# Substitutions in an antibody Fv against a HIT domain-containing protein

Target, a HIT domain-containing protein from Sar: MLGAGVRDTDPPTLFDKIISGEIPAAIVKQDDKMMAFKDINPAGPAHVLIIPKDRNGLTRLGKASVEHKEILGHLMVTAAEISNDKSLGFGDGARIVVNDGPDGGQEVMHLHVHVIGGRAMQWPPG

Starting Fv: VH: EVQLVESGGGLVQPGGSLRLSCAASGFTFEDDSMVWVRQAPGKGLEWVAFIGPDGELTYYADTMKGRFTISRDNSKNTLYLQMNSLRAEDTAVYYCTRRPLMGPPSTVWGQGTLVTVSS VL: DIQMTQSPSSLSASVGDRVTITCSASSSVFEIYWYQQKPGKSPKPWIYRTDNLESGVPSRFSGSGSGTDFTLTISSLQPEDFATYYCQHQDRHRWTFGQGTKVEIK

Backbone model:
Amino acid sequence: MLGAGVRDTDPPTLFDKIISGEIPAAIVKQDDKMMAFKDINPAGPAHVLIIPKDRNGLTRLGKASVEHKEILGHLMVTAAEISNDKSLGFGDGARIVVNDGPDGGQEVMHLHVHVIGGRAMQWPPG
Amino acid sequence: EVQLVESGGGLVQPGGSLRLSCAASGFTFEDDSMVWVRQAPGKGLEWVAFIGPDGELTYYADTMKGRFTISRDNSKNTLYLQMNSLRAEDTAVYYCTRRPLMGPPSTVWGQGTLVTVSS
Amino acid sequence: DIQMTQSPSSLSASVGDRVTITCSASSSVFEIYWYQQKPGKSPKPWIYRTDNLESGVPSRFSGSGSGTDFTLTISSLQPEDFATYYCQHQDRHRWTFGQGTKVEIK
């Protein structure tokens, strides 16, 4: 069934192992399309990663096209919900970051959105 | 058990080249970023280079940029450092270490391999 | 680029003494790491994320600090603690080490 539900042909990433439960993570929110969990190398008092459960060719943001509008919108709405969650250490805003490719410093080739907060963020960004 | 074993060090003349290897075992190599650090005799630790899990993302200390190339072969669980245009100040013990993206921070370094650059 | 400056560069102390090593960053950082190194040996991770002891590190060690100023403290120095200690910052990809602090027996 190559046409329907065709998986990304790139190798599984660390994040696929987190989605499957092979590697445990501190999950803060999830649904059928995304998972959000705490970064173990935080850049602030609060730092959450949001990933699509189905990578669907989104090894990086630069691979996005019009068919990804719905999942990308969902990830951004999730980032907004998280950035307002005082129980996670947010509530006074956050910096929302997508590292795209080498110049963006992307380490894992699975699209992920950083939500970083719990402190005043400096400008310019790094 | 997690192990990192460096090799490929030796005596080389200024201007020469050398390729270091770091053999990894006891963990899932392709899940981690990897780092080279060096230490000149009697001196402190100096970061050399970083490579991401898939080998695409690389960063170098300014003094090594253009002369050193970090790479990895995930099918062989091996990290490499190609060192070209070697100078006397590159004389050091070279260590590899892992930088996990999940789980506990790095808890192991290799034993090091000595590079001596001398005429 | 962030620079890490340790103080002192060396110190002499007796068994049982309280020892404090400082590490100052050239600009604010979120967290730092400490390493112990004995002569002829590779560095050992010692304290991670400012104040978390690595497995096997004795409880007489502690780390603290924030912003630009961080410390490693040994509450009661033991013979096996004579070593060089390095602080380190990671900005995720780039690592910067302090110059090291050598702790010697008096």

The site on the target comprised a helical patch at Leu14 and Lys17, a loop from Ile40 to Pro45, and the stretch from Pro102 to Met109. Numbering is sequential along each chain, and binder residues are marked VH or VL. Every structure and effect here was computed, and binding was never measured.

## VH L57K + VL F30K

VH Leu57 lay against target Pro102, Gly105 and Glu107, while VL Phe30 covered the target's Pro42–Pro45 segment. With both changed to lysine, predicted binding was sharply reduced relative to the start. No reliable pose emerged, perhaps because flexible, charged side chains suit these proline- and glycine-rich surfaces poorly.

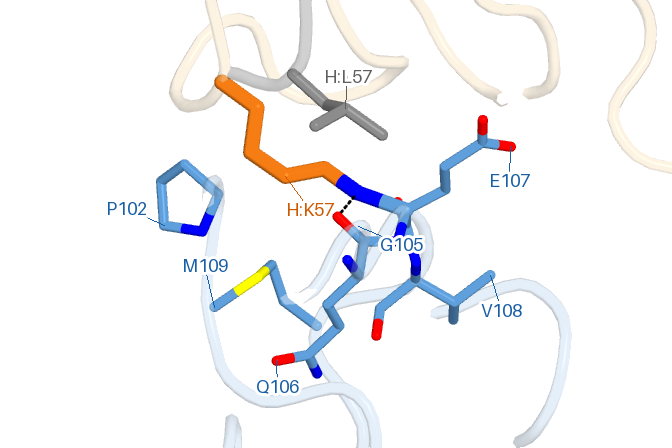
VH L57K near target Pro102 and Gly105–Met109, with the old side chain gray, the new one orange and the target blue. These views use one predicted model apiece and draw its polar contacts as dashes; the discussion ignores those that don't recur across predictions.

## VH L101Y + VL R92S

VH Leu101 touched target Leu14 and Glu107. VL Arg92 formed salt bridges with target Asp39 and Glu107 and hydrogen-bonded to the Asn41 backbone. The modelled interface deteriorated badly, and the Fv could not be placed with confidence. Crowding by tyrosine, the lost charge or both may have been responsible.

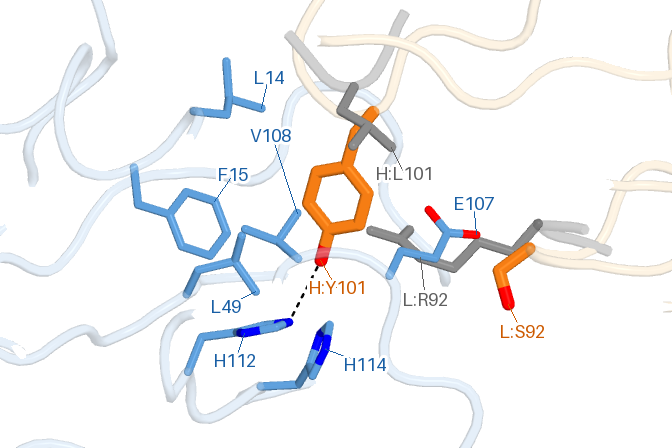
VH L101Y + VL R92S near target Leu14, Glu107, His112 and His114.

## VH D31S + VL R92K

VH Asp31 rested on target Leu14 and paired with Lys17, while VL Arg92 engaged target Asp39, Asn41 and Glu107. Predicted binding was greatly reduced, leaving no trustworthy pose. Serine cannot form a salt bridge, and lysine has fewer hydrogen-bond donors than arginine, so either could have contributed.

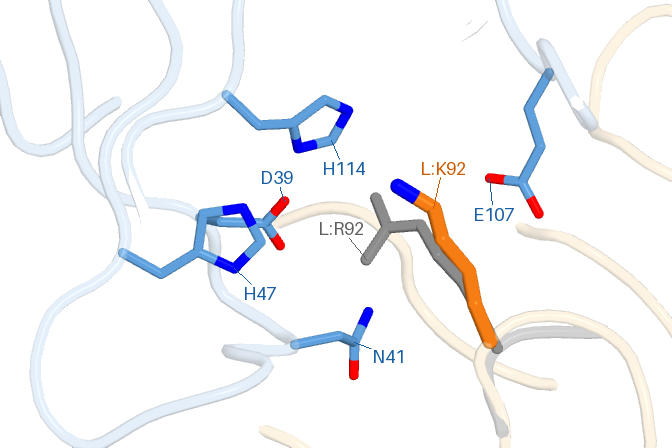
VL R92K near target Asp39, Asn41 and Glu107.

## VH S33Y + VH L101T + VL H93L

All three original residues contacted target Glu107, VH Ser33 through a hydrogen bond. VH Leu101 also touched target Leu14, and VL His93 bonded to the target's Gly105 backbone. The modelled interface deteriorated severely, with no dependable placement. The combination probably disturbed both the fit and the polar environment around the glutamate.

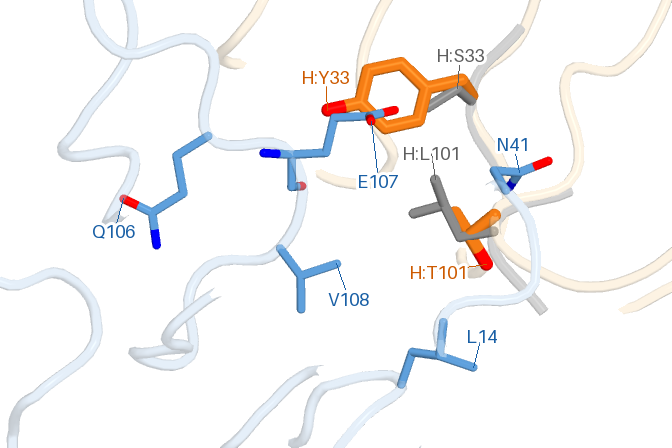
VH S33Y + VH L101T, overlaid on the earlier pose, near target Leu14, Asn41 and Glu107.

## VH S33G + VH R99T

VH Ser33 hydrogen-bonded to target Glu107, and VH Arg99 supplied a salt bridge to it. Predicted binding was strongly reduced, and the pose became uncertain. An enclosed carboxylate needs partners to replace water, so removing these together was plausibly costly.

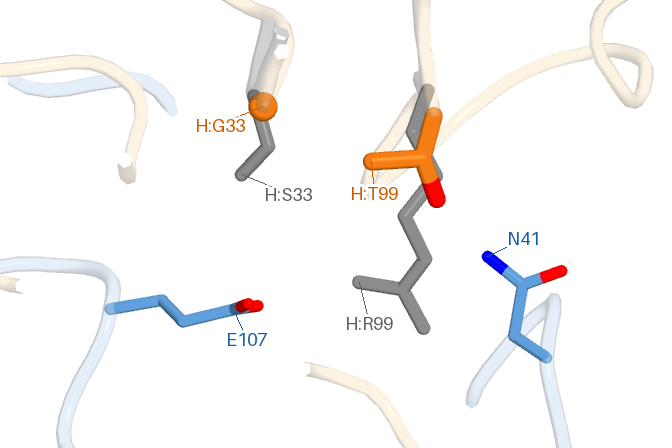
VH S33G + VH R99T near target Asn41 and Glu107.

## VH M102S + VH T107N + VL R49M

In the starting design, VH Met102 contacted target Leu14, Ile18 and Ile40. VH Thr107 had no stable contact, and VL Arg49 grazed target Ile40 and Pro42. The modelled interface improved, making this mutant the running best.

VH Ser102 retained only the Leu14 contact, VH Asn107 stayed clear of the target, and VL Met49 settled against target Pro42. Methionine may suit that nonpolar ring better than arginine, although no substitution was tested alone.

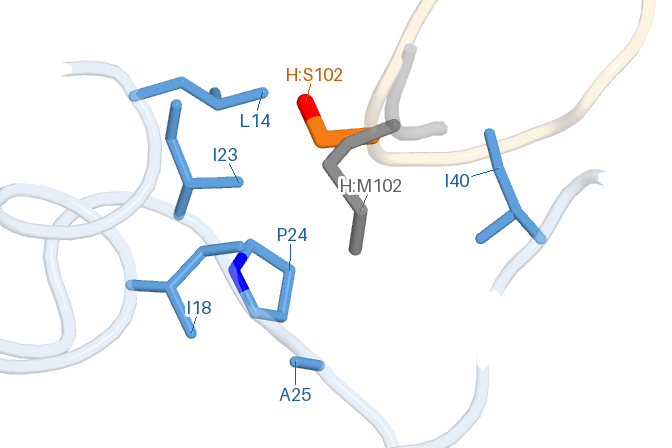
VH M102S near target Leu14, Ile18, Ile23 and Ile40.

## VH P105V

VH Pro105 only brushed target Ile40. With valine, predicted binding was essentially unchanged, so the running best kept proline. Valine made no persistent contact, suggesting that the original touch mattered little.

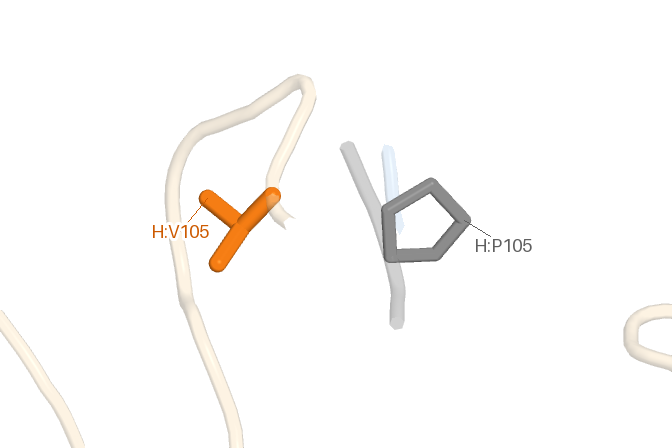
VH P105V, with the old binder overlaid on the new pose and no target residue close enough to draw.

## VH D31R + VH P105F

VH Asp31 touched target Leu14 and paired with Lys17, while VH Pro105 skimmed target Ile40. Against the running best, the modelled interface deteriorated heavily and no credible pose remained. Repulsion between arginine and Lys17 was a likely cause. Valine had been tolerated at VH 105, but the bulkier phenylalanine might not have been.

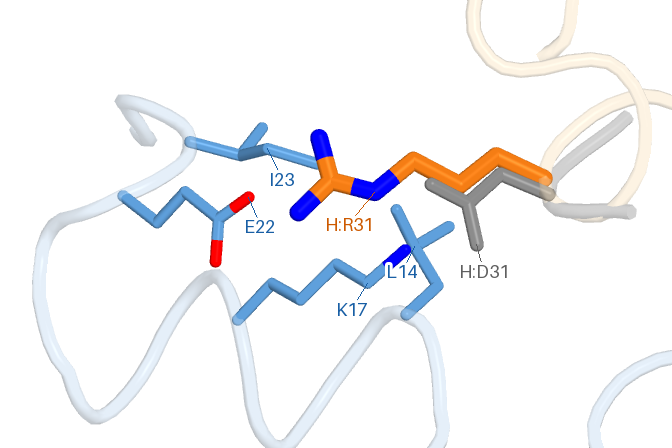
VH D31R, overlaid on the earlier pose, near target Leu14, Lys17, Glu22 and Ile23.

## VH F50N

VH Phe50 packed against target Glu107. This single substitution left predicted binding greatly reduced.

Asparagine made no lasting contact. VL Arg92 also lost its bond to the target's Asn41 backbone, and VL His93 lost both its packing on target Gly105 and a hydrogen bond to Glu107. The ring therefore seemed to support the surrounding polar network.

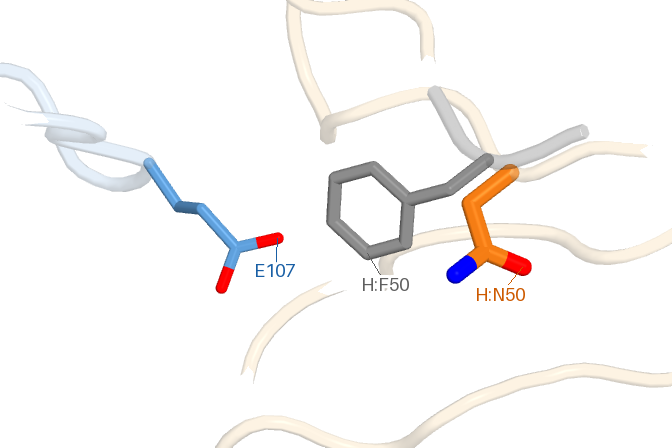
VH F50N beside target Glu107.

## VL E31V

VL Glu31 had no consistent contact with the target. Predicted binding was improved by valine, which was carried forward into the running best. Valine made no consistent contact either, so the contacts did not explain the gain.

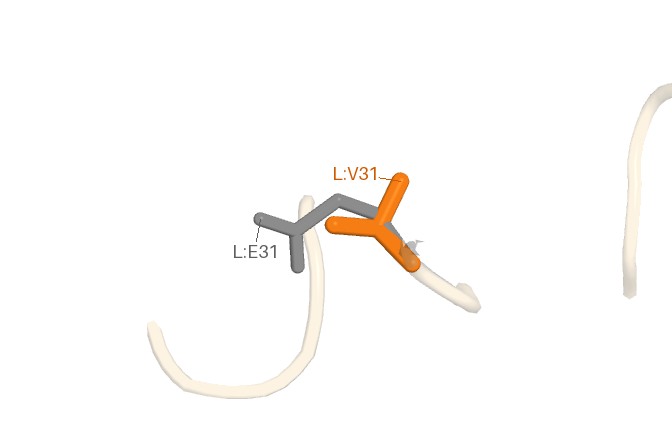
VL E31V, with no target residue close enough to draw.

## VH Y59H + VH S102D

VH Tyr59 lightly touched target Pro102 and Gly105, and VH Ser102 sat against target Leu14. The modelled interface deteriorated markedly from the running best.

VH His59 had no stable contact, VH Asp102 touched target Leu14 and Ile23, and VH Leu57 slipped off target Glu107. Placing a charge beside hydrophobic residues may have been costly, though histidine could share the blame.

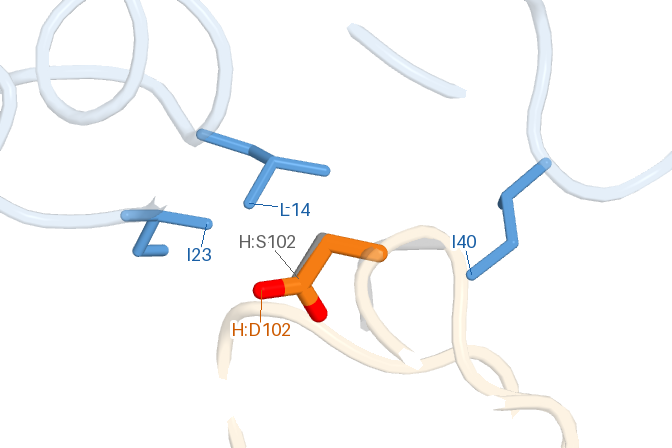
VH S102D near target Leu14, Ile23 and Ile40.

## VH D54S + VH Y59R

VH Asp54 made marginal contact with target Met109, as VH Tyr59 did with target Pro102 and Gly105. Here the modelled interface improved, and both substitutions joined the running best.

VH Arg59 hydrogen-bonded to the target's Pro102 backbone. VH Ser54 still only grazed target Met109, but VH Glu56 now packed against it. Arginine's reach to a backbone carbonyl could explain the gain, as could removing a negative charge near VH Glu56.

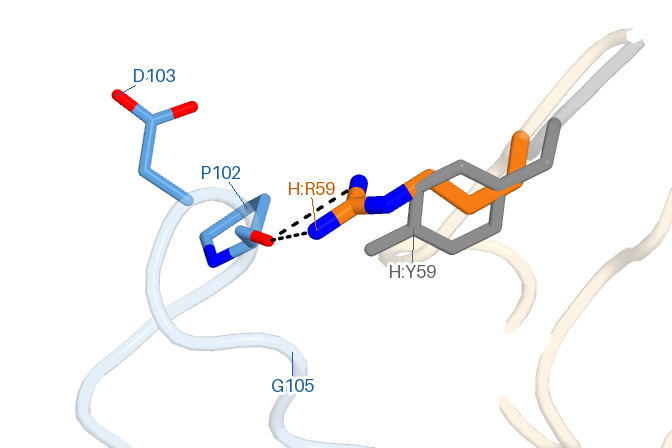
VH Y59R near target Pro102, Asp103 and Gly105.

## VH S33Y + VL F30Y + VL R92G

VH Ser33 bonded to target Glu107, and VL Phe30 covered target Pro42–Pro45. VL Arg92 no longer held a stable contact in the running best. Predicted binding was drastically reduced, without a convincing pose.

Both mutants containing VH S33Y fared badly, consistent with limited room beside Glu107. The added hydroxyl at VL 30 or a more flexible loop at VL 92 could also have mattered.

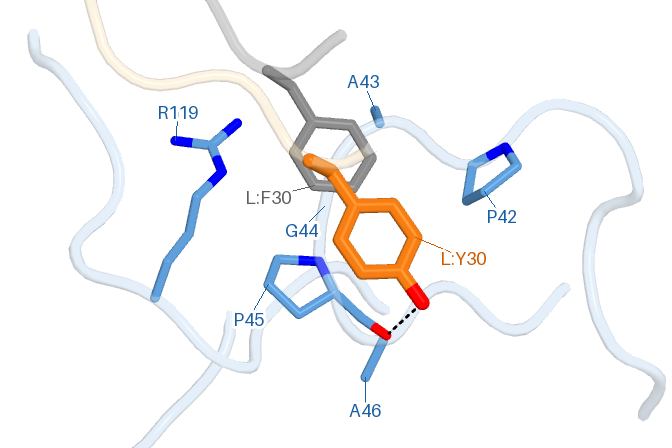
VL F30Y near target Pro42–Ala46 and Arg119.

## VH R59S + VH S102N

VH Arg59 bonded to the target's Pro102 backbone, and VH Ser102 touched target Leu14. The modelled interface deteriorated substantially, so the running best stood.

VH Ser59 made no steady contact. VH Asn102 touched target Leu14 and Ile23, and VH Leu101 gained packing on target Glu107. The lost hydrogen bond may have hurt, as may pushing a larger polar group into a hydrophobic patch, much as with aspartate.

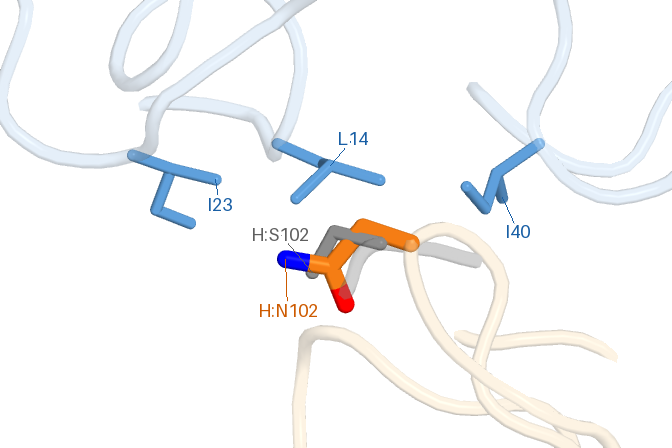
VH S102N near target Leu14, Ile23 and Ile40.

## The resulting design

The overall best carried VH D54S + Y59R + M102S + T107N and VL E31V + R49M. Its predicted binding was greatly improved over the start, and its interface was modelled with confidence.

Final Fv: VH: EVQLVESGGGLVQPGGSLRLSCAASGFTFEDDSMVWVRQAPGKGLEWVAFIGPSGELTRYADTMKGRFTISRDNSKNTLYLQMNSLRAEDTAVYYCTRRPLSGPPSNVWGQGTLVTVSS VL: DIQMTQSPSSLSASVGDRVTITCSASSSVFVIYWYQQKPGKSPKPWIYMTDNLESGVPSRFSGSGSGTDFTLTISSLQPEDFATYYCQHQDRHRWTFGQGTKVEIK

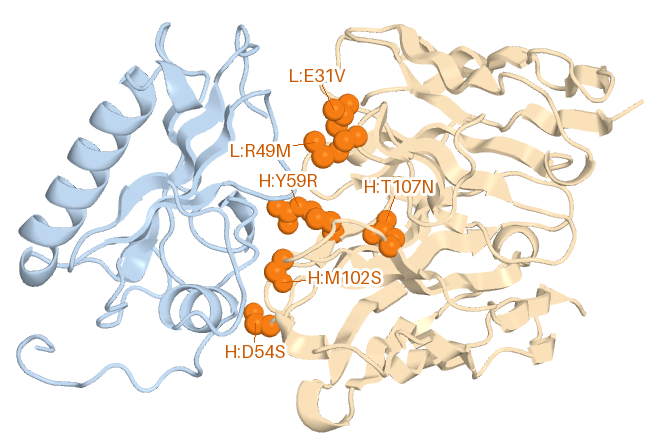
The final complex, with the target pale blue, the binder pale orange and the substituted side chains as orange spheres.

## What this target wants from a binder

The predictions favored enclosing target Glu107 with a small hydrogen-bond donor at VH Ser33, a positive charge at VH Arg99 and a polar ring at VL His93. VH Phe50, Pro53 and Leu57 supplied nonpolar packing around it, with the clearest evidence for Phe50.

Elsewhere, the favored design placed acidic VH Glu30 and Asp31 against target Lys17, and hydrophobic VL Phe30 and Met49 against the target loop at Pro42. Long, basic VH Arg59 reached the target's Pro102 backbone, and small VH Ser102 sat beside target Leu14. The backbones of VH Pro100 and VL Ser28 bonded to target Asn41 and Gln122, respectively. Valine was preferred to glutamate at VL 31 despite making no steady contact.

The predictions argued most directly against asparagine at VH 50. They also disfavored stripping Glu107 of its partners, bulk at VH 33, losing the acid at VH 31, lysine at VH 57 or VL 30, and aspartate or asparagine at VH 102. Those warnings are less certain, because each came from mutants with several substitutions.